# Mutating an antibody Fv against a Bacillaceae DUF2564 family protein

Target, a DUF2564 family protein from Bacillaceae: MTRPSEERYGYNELKQVEMAIKSAEHMVGQATRSMDEGQLQAATQALEDAKKQYYDAFSHQTGVDQAFFEFSSELIDKLSHQLDEARD

Starting antibody Fv, with VH and VL each numbered sequentially: VH: EVQLVESGGGLVQPGGSLRLSCAASGFKISIYRIHWVRQAPGKGLEWVAEFFHLFDERYYADSVKGRFTISADTSKNTAYLQMNSLRAEDTAVYYCARLPDKDIPPDNPNNKSYWGQGTLVTVSS VL: DIQMTQSPSSLSASVGDRVTITCRASQSIDDYLAWYQQKPGKAPKLLIYSASSLESGVPSRFSGSRSGTDFTLTISSLQPEDFATYYCQQYDETPYTFGQGTKVEIK

Co-folded model of the target and the binder:
């Protein structure tokens, strides 16, 4: 009987990346609506954390989740652009 | 199929400027380190620059710092090397490449190397 | 910057010979060393990465090894298509410096 955690390590890692991106998206949305400096800094940090989790998962992948990583990178790019425009 | 295609090389006078393009297909440039490597005629390979779009990280060789700027347009899946204040010693074939990455384990299928065909830049009066 | 001292600068060999090329790093670079082959008018081709890992599609007559900061590329039995210039490159830290190259010629 295969241990459930071994079968789900990659899946849990992808889920963590998805959650980190959603958290960053929420914080970017709040910060860009308020233009509050504290919220912009918090959103910047959340996005950086999501990028780190994304890349860690990407470095561990076996190639079966390519679509997830490509889609997630587009979301990260979009959020980065939104923050850059807000700080201009 | 992964491909990298350089373009934008040519003849330019000393002090001039030129922008090279590296059009990528078969992968997203935003999630890989993209490198520029040059080779002067009859000489060895010289690493020039790296861009990691995901973290907005740029690194340059000392010989080009302050004169060259690496960038990308992810919507076109294309990297660029803006070369300013060009000198005769910048004459070379310029390659863009995905190179080995210490952050990606050796057995990871994403840890593969690809080179473009190169584009010639000649800096001469 | 990390200096990569490659030797010899050139060598002459016959088909079937065992060929050894070395690179020395000026500081520890762990196993972050790649070997490339380049033929005239062509882009470099990766042979070995992580000091000893063979790139996909590269013949098994190529091998790499490390002893401290000394790295070796070995061609166990030289073939006609192996006459080329070979480069090492460290990728531990930027700038990712190359060795000076070794030209392997037909004797």
């Amino acid at each position: 009987m295969t241990r459930p955690s071994e079968e789900r390590y990659g899946y849990n890692e992808l889920k963590q990346v998805e959650m980190a991106i959603k958290s960053a998206e929420h914080m970017v949305g709040q910060a860009t609506r308020s233009m509050d400096e504290g919220q912009l800094q918090a959103a910047t940090q959340a996005l950086e954390d999501a990028k780190k989790q994304y890349y860690d998962a990407f470095s561990h992948q076996t190639g079966v989740d390519q679509a997830f990583f490509e889609f997630s990178s587009e979301l990260i790019d979009k959020l980065s652009h939104q923050l850059d425009e807000a700080r201009d | 199929e992964v491909q990298l295609v350089e373009s934008g090389g040519g003849l330019v006078q000393p002090g001039g400027s030129l922008r090279l393009s590296c059009a990528a297909s078969g992968f997203k440039i935003s999630i890989y380190r993209i490198h520029w490597v040059r080779q002067a005629p009859g000489k060895g390979l010289e690493w020039v620059a790296e861009f990691f779009h995901l973290f907005d990280e740029r690194y340059y060789a000392d010989s080009v710092k302050g004169r060259f700027t690496i960038s990308a347009d992810t919507s076109k899946n294309t990297a660029y090397l803006q070369m300013n204040s060009l000198r005769a010693e910048d004459t070379a074939v310029y390659y863009c490449a995905r190179l080995p990455d210490k952050d990606i384990p050796p057995d990871n299928p994403n840890n593969k190397s690809y080179w473009g065909q190169g584009t010639l830049v000649t800096v001469s009066s | 910057d990390i200096q990569m001292t490659q030797s010899p600068s050139s060598l002459s060999a016959s088909v079937g010979d065992r060929v050894t090329i070395t690179c020395r790093a000026s500081q520890s670079i762990d196993d972050y060393l790649a070997w490339y082959q380049q033929k005239p008018g062509k882009a470099p081709k990766l042979l070995i990465y992580s000091a000893s890992s063979l790139e996909s599609g590269v013949p098994s007559r190529f091998s790499g090894s490390r002893s401290g900061t000394d790295f070796t590329l070995t061609i166990s039995s030289l073939q006609p298509e192996d006459f080329a210039t070979y480069y090492c490159q460290q990728y531990d830290e930027t700038p990712y410096t190359f060795g000076q190259g070794t030209k392997v010629e037909i004797k």

All the structures and effects on binding described here are computed, and none has been measured.

## Step 1: VH F55E

What happens when VH Phe55, in CDR-H2, becomes glutamate?

Prediction: F55E sharply decreases predicted affinity, so the starting design remains the running best. The phenylalanine lies against target Lys51, Lys52 and Tyr55, whereas the mutant cannot be placed reliably on the target. An acid might seem suited to the nearby lysines, but their long hydrocarbon stems and the tyrosine ring probably favor a broad nonpolar partner.

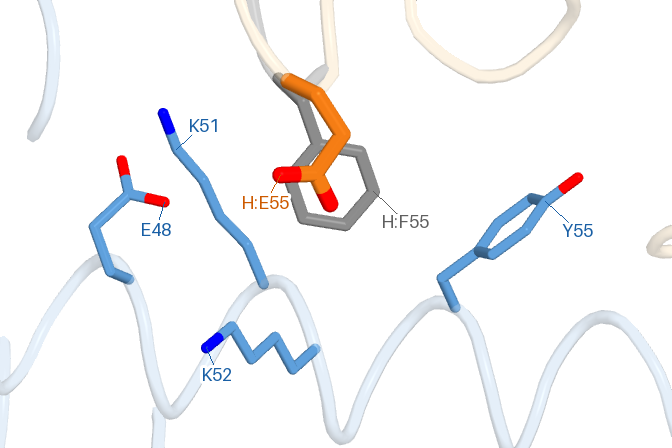
VH F55E laid onto the earlier design's pose, with the old side chain gray, the new one orange, and target Glu48, Lys51, Lys52 and Tyr55 blue. Throughout, dashed lines are the polar contacts of just the one model drawn; the text goes by what most predictions agree on, which may be fewer bonds.

## Step 2: VH S30N

How does asparagine compare with VH Ser30 in CDR-H1?

Prediction: S30N is predicted to strengthen binding and joins the running best. Serine only grazes target Ser73 and Asp77, while asparagine forms a hydrogen bond to the backbone of Ser73. The longer side chain likely brings a polar group within reach of this target helix.

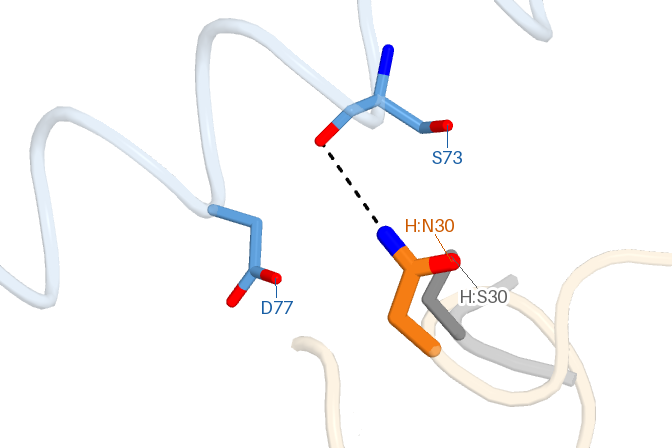
VH S30N with target Ser73 and Asp77.

## Step 3: VH I31S

What follows from exchanging VH Ile31, also in CDR-H1, for serine?

Prediction: I31S brings a predicted gain and is carried forward with S30N. Isoleucine rests against target Tyr54 and Phe58. Serine keeps those contacts and adds a hydrogen bond to Tyr54. Tyrosine has a hydroxyl as well as a ring, which may explain why a small polar residue suits this aromatic patch.

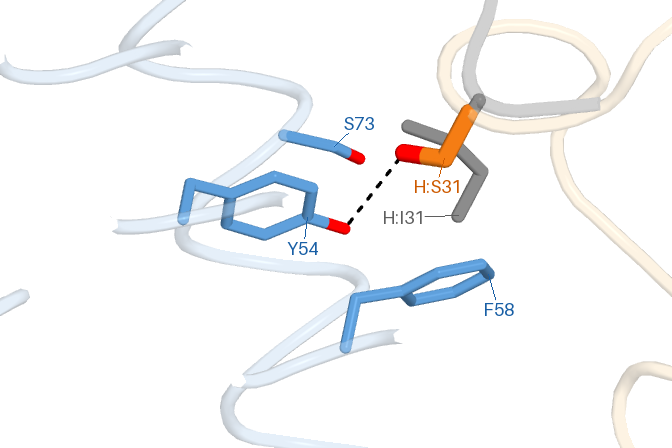
VH I31S with target Tyr54, Phe58 and Ser73.

## Step 4: VH L54W

How does the design respond to tryptophan in place of VH Leu54 in CDR-H2?

Prediction: L54W is predicted to be very harmful and is dropped. Leucine nestles against target Lys51, Tyr54 and Tyr55 and makes a backbone hydrogen bond to Lys51. With tryptophan, no dependable arrangement of the complex emerges. The bulky indole may not fit the space that leucine fills.

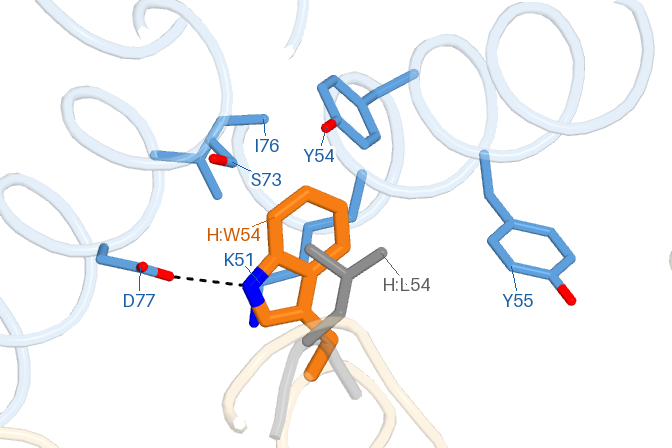
VH L54W with target Lys51, Tyr54, Tyr55, Ser73, Ile76 and Asp77.

## Step 5: VH F52M

What is the effect of turning VH Phe52, in CDR-H2, into methionine?

Prediction: F52M leaves predicted affinity about the same, and the running best keeps phenylalanine. Either side chain leans on target Tyr55, suggesting that a flexible nonpolar chain can supply this contact about as well as a ring.

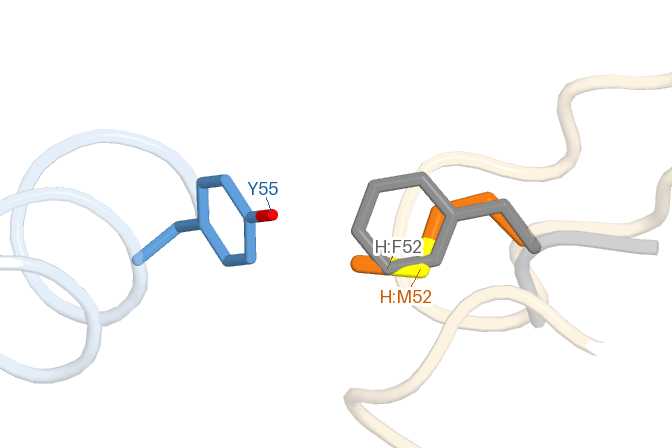
VH F52M with target Tyr55.

## Step 6: VH F55L

How does leucine fare in place of VH Phe55?

Prediction: The F55L mutant is predicted to bind worse, so phenylalanine stays. Where the ring spans target Lys51, Lys52 and Tyr55, leucine merely brushes Lys51. Neighboring VH Leu54 also loses its packing and backbone hydrogen bond with that lysine. Nonpolar character alone seems insufficient here without the ring's breadth.

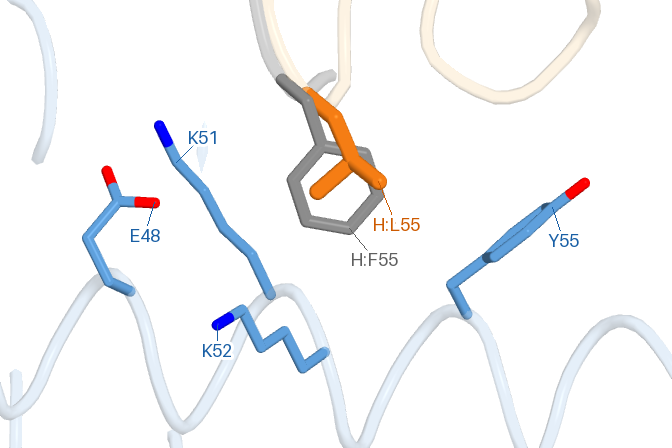
VH F55L with target Glu48, Lys51, Lys52 and Tyr55.

## Step 7: VH N30R

What happens if VH Asn30 becomes a positively charged arginine?

Prediction: N30R is predicted to weaken binding and is not kept. Arginine trades the hydrogen bond to the target Ser73 backbone for packing against target Ser73 and Glu74 and a salt bridge with target Asp77. VH Asp103 also gains a hydrogen bond to target Tyr55. However, VH Lys28 loses its salt bridge with target Glu74, and VH His53 its hydrogen bond to target Asp77. Arginine may be competing for acids that already have partners.

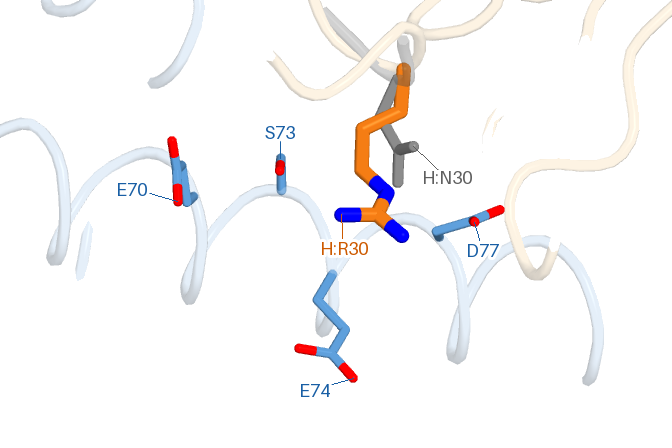
VH N30R with target Glu70, Ser73, Glu74 and Asp77.

## Step 8: VH L54Y

What does tyrosine do in place of VH Leu54?

Prediction: L54Y causes a large predicted loss, and leucine is retained. Leucine's fit against target Lys51, Tyr54 and Tyr55 gives way to a complex too uncertain for its contacts to be read. As with tryptophan, a large rigid ring is plausibly a poor match for this space.

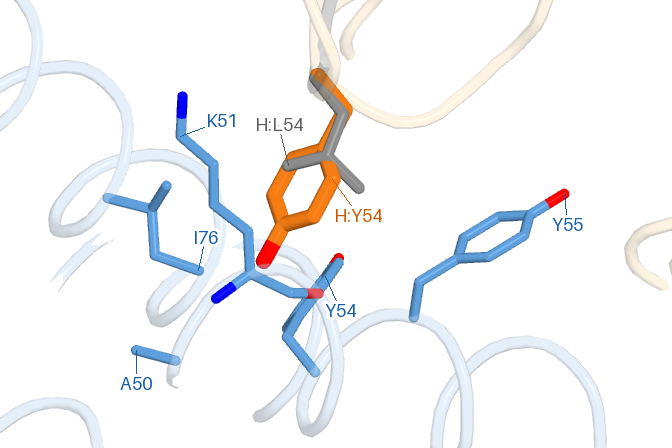
VH L54Y laid onto the earlier design's pose, with target Ala50, Lys51, Tyr54, Tyr55 and Ile76.

## Step 9: VH N108T

How does threonine compare with VH Asn108 in CDR-H3?

Prediction: N108T is predicted to be harmless but offers no advantage, so the running best stands. Asparagine hydrogen-bonds to the backbone of target Ser59 and Gln61, residues that threonine only skims. Meanwhile, VH Pro105 gains contact with target His60. That contact may compensate, or the lost bonds may contribute little.

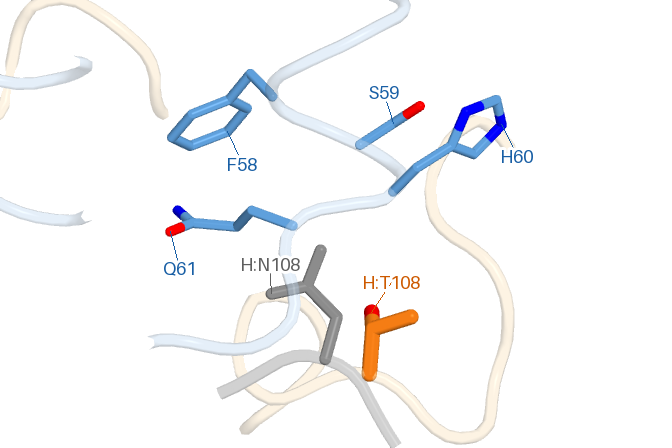
VH N108T with target Phe58, Ser59, His60 and Gln61.

## Step 10: VH L54T

What if VH Leu54 becomes the smaller, more polar threonine?

Prediction: With L54T, predicted affinity decreases steeply, and the mutation is discarded. The mutant has no trustworthy placement on the target. Threonine probably offers too little nonpolar surface to replace leucine against target Lys51, Tyr54 and Tyr55, so excess bulk does not appear to be the only hazard here.

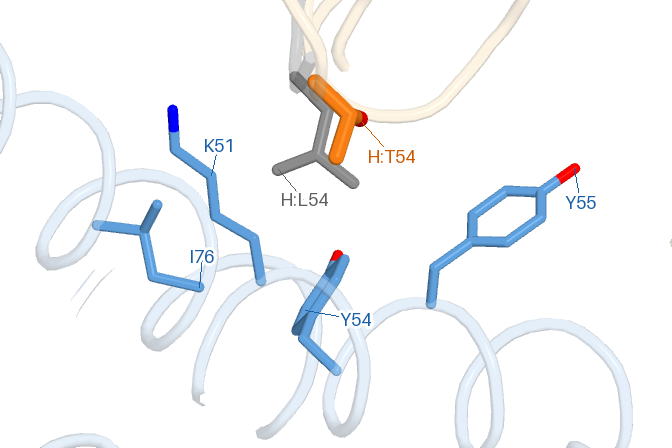
VH L54T with target Lys51, Tyr54, Tyr55 and Ile76.

## Step 11: VH N30A

What comes of replacing VH Asn30 with alanine?

Prediction: The N30A mutant is predicted to bind far worse, so asparagine remains. The hydrogen bond to the target Ser73 backbone disappears, and alanine makes no lasting contact with the target. Taken with serine and arginine, this suggests that the position favors a polar side chain of intermediate length.

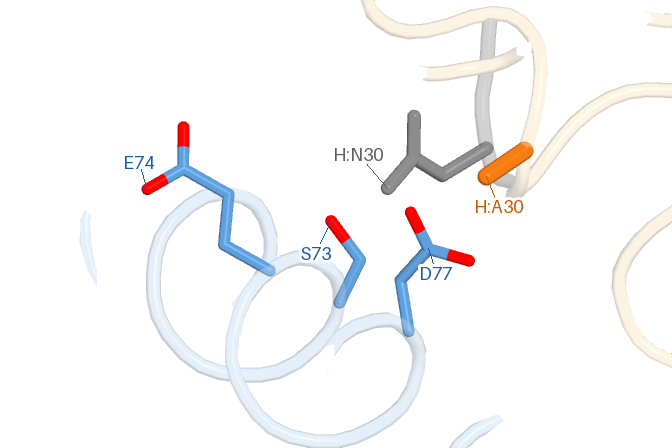
VH N30A with target Ser73, Glu74 and Asp77.

## Step 12: VH D101E

What is the effect of lengthening VH Asp101, in CDR-H3, to glutamate?

Prediction: D101E is predicted to be roughly neutral and is not adopted. Both acids form a hydrogen bond to target Tyr55, so the extra length is apparently accommodated without adding anything.

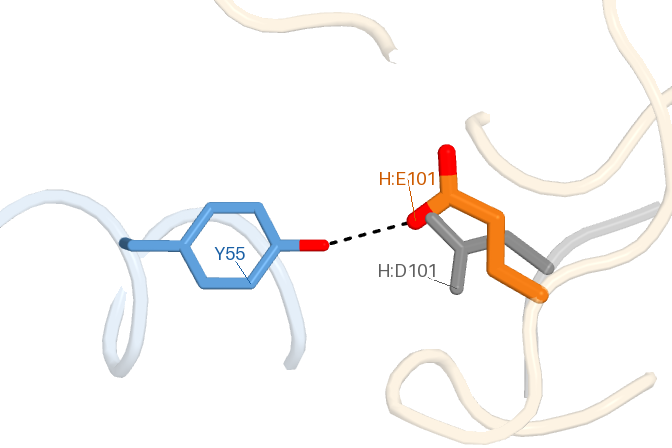
VH D101E with target Tyr55.

## Step 13: VH K28S

How does the design respond when VH Lys28, in CDR-H1, becomes serine?

Prediction: K28S is predicted to weaken binding greatly, and the running best keeps lysine. The lysine runs alongside target Glu70 and forms a salt bridge with target Glu74, while serine scarcely reaches target Ser73. This acidic stretch of helix likely rewards lysine's length and positive charge.

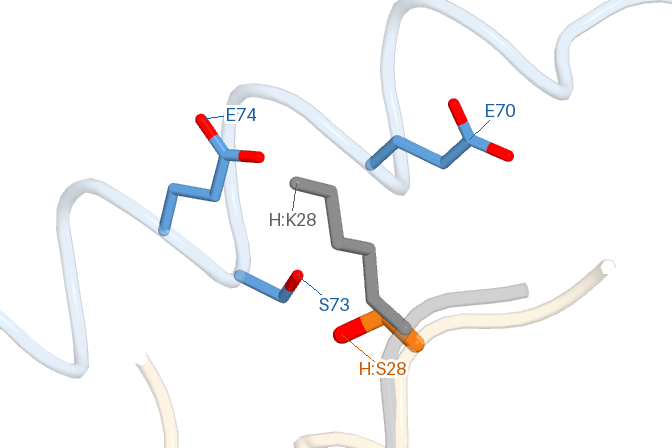
VH K28S with target Glu70, Ser73 and Glu74.

## Step 14: VH D101N

What happens when VH Asp101 is exchanged for its amide, asparagine?

Prediction: With D101N, predicted affinity increases, and the mutation joins S30N and I31S in the running best. Asparagine preserves the hydrogen bond to target Tyr55, and VH Asp103 now bonds to that tyrosine too, although VH Asn110 loses contact with target Phe58. Since glutamate made little difference, removing the charge may be what helps, perhaps by easing repulsion with VH Asp103.

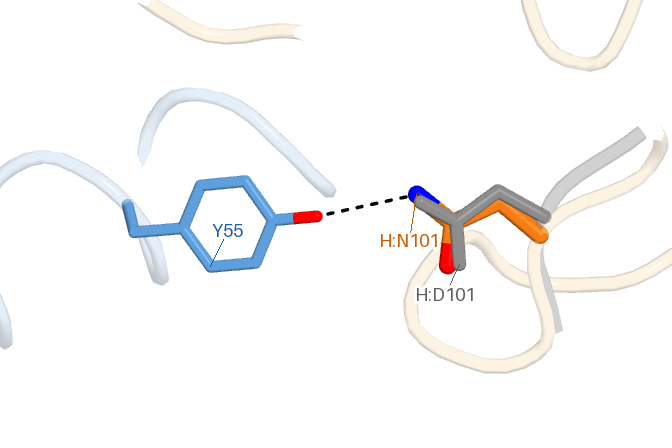
VH D101N with target Tyr55.

## Step 15: VH F55L

With D101N now present, how does leucine compare with VH Phe55?

Prediction: F55L is again a predicted loss and is left out. Leucine does sit against target Lys51, but lacks the ring's contacts with target Lys52 and Tyr55. VH Leu54 once more loses its backbone hydrogen bond to target Lys51. New contacts, from VH Leu54 to target Ile76 and from VH Ile104 and Asn110 to target Phe58, apparently do not make up the difference.

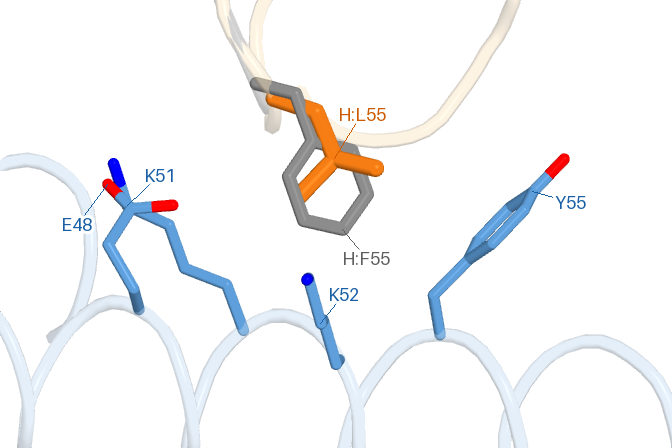
VH F55L with target Glu48, Lys51, Lys52 and Tyr55.

## Step 16: VH L54I

What follows from changing VH Leu54 to its isomer, isoleucine?

Prediction: The L54I mutant is predicted to bind about equally well, and the running best is unchanged. Isoleucine retains the backbone hydrogen bond to target Lys51 and the packing against target Lys51 and Tyr54, though not Tyr55. Unlike tryptophan, tyrosine and threonine, it matches leucine in size and nonpolar character, which probably explains the tolerance.

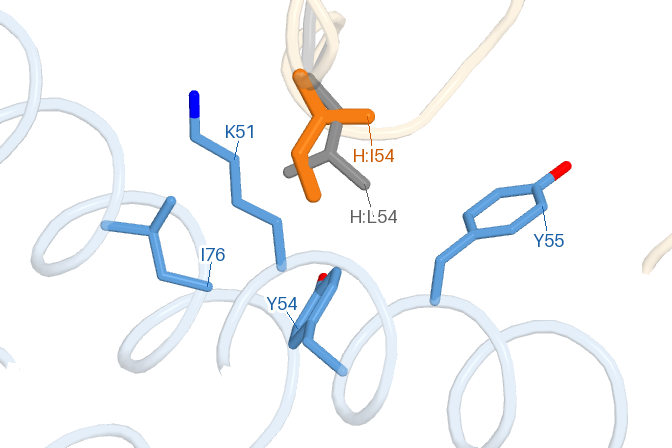
VH L54I with target Lys51, Tyr54, Tyr55 and Ile76.

## The final design: VH S30N + I31S + D101N

The overall best carries VH S30N + I31S + D101N, with VL unchanged, and is predicted to bind far better than the starting design. Its interface is modelled with confidence and is formed by VH.

Final sequences: VH: EVQLVESGGGLVQPGGSLRLSCAASGFKINSYRIHWVRQAPGKGLEWVAEFFHLFDERYYADSVKGRFTISADTSKNTAYLQMNSLRAEDTAVYYCARLPNKDIPPDNPNNKSYWGQGTLVTVSS VL: DIQMTQSPSSLSASVGDRVTITCRASQSIDDYLAWYQQKPGKAPKLLIYSASSLESGVPSRFSGSRSGTDFTLTISSLQPEDFATYYCQQYDETPYTFGQGTKVEIK

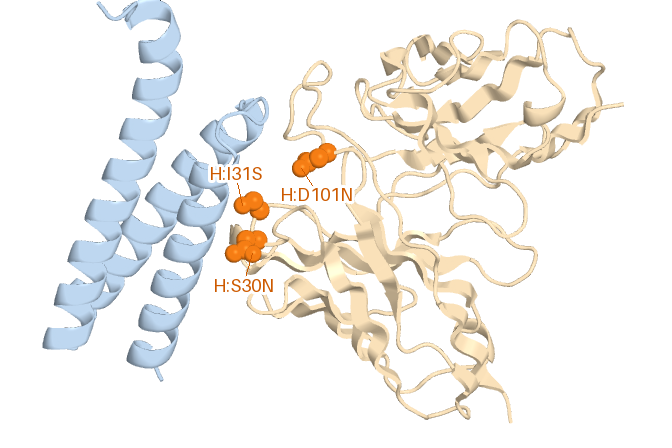
The whole final complex, with the target pale blue, the binder pale orange and the side chains of VH S30N + I31S + D101N as orange spheres.

## What this target wants from a binder

Along the target helix bearing Lys51, Lys52, Tyr54, Tyr55 and Phe58, the predictions favor a broad aromatic ring at VH 55 and a medium-sized aliphatic side chain, leucine or isoleucine, at VH 54. They also favor uncharged hydrogen-bonding partners for the tyrosines: VH Ser31 for target Tyr54, and VH Asn101, alongside the acidic VH Asp103, for target Tyr55.

On the acidic stretch from target Glu70 to Asp77, they favor a long, positive lysine at VH 28 and an asparagine at VH 30. That asparagine still lies against target Ser73 in the final model, although its earlier hydrogen bond is not evident there. VH His53 and the framework residue VH Thr74 hydrogen-bond to target Asp77.

Methionine at VH 52 and threonine at VH 108 are each predicted to be harmless. The predictions argue against glutamate or leucine at VH 55, large rings or threonine at VH 54, serine at VH 28, and alanine or arginine at VH 30. More generally, they favor new contacts that leave the VH Lys28 salt bridge and the packing of VH Leu54 and Phe55 intact.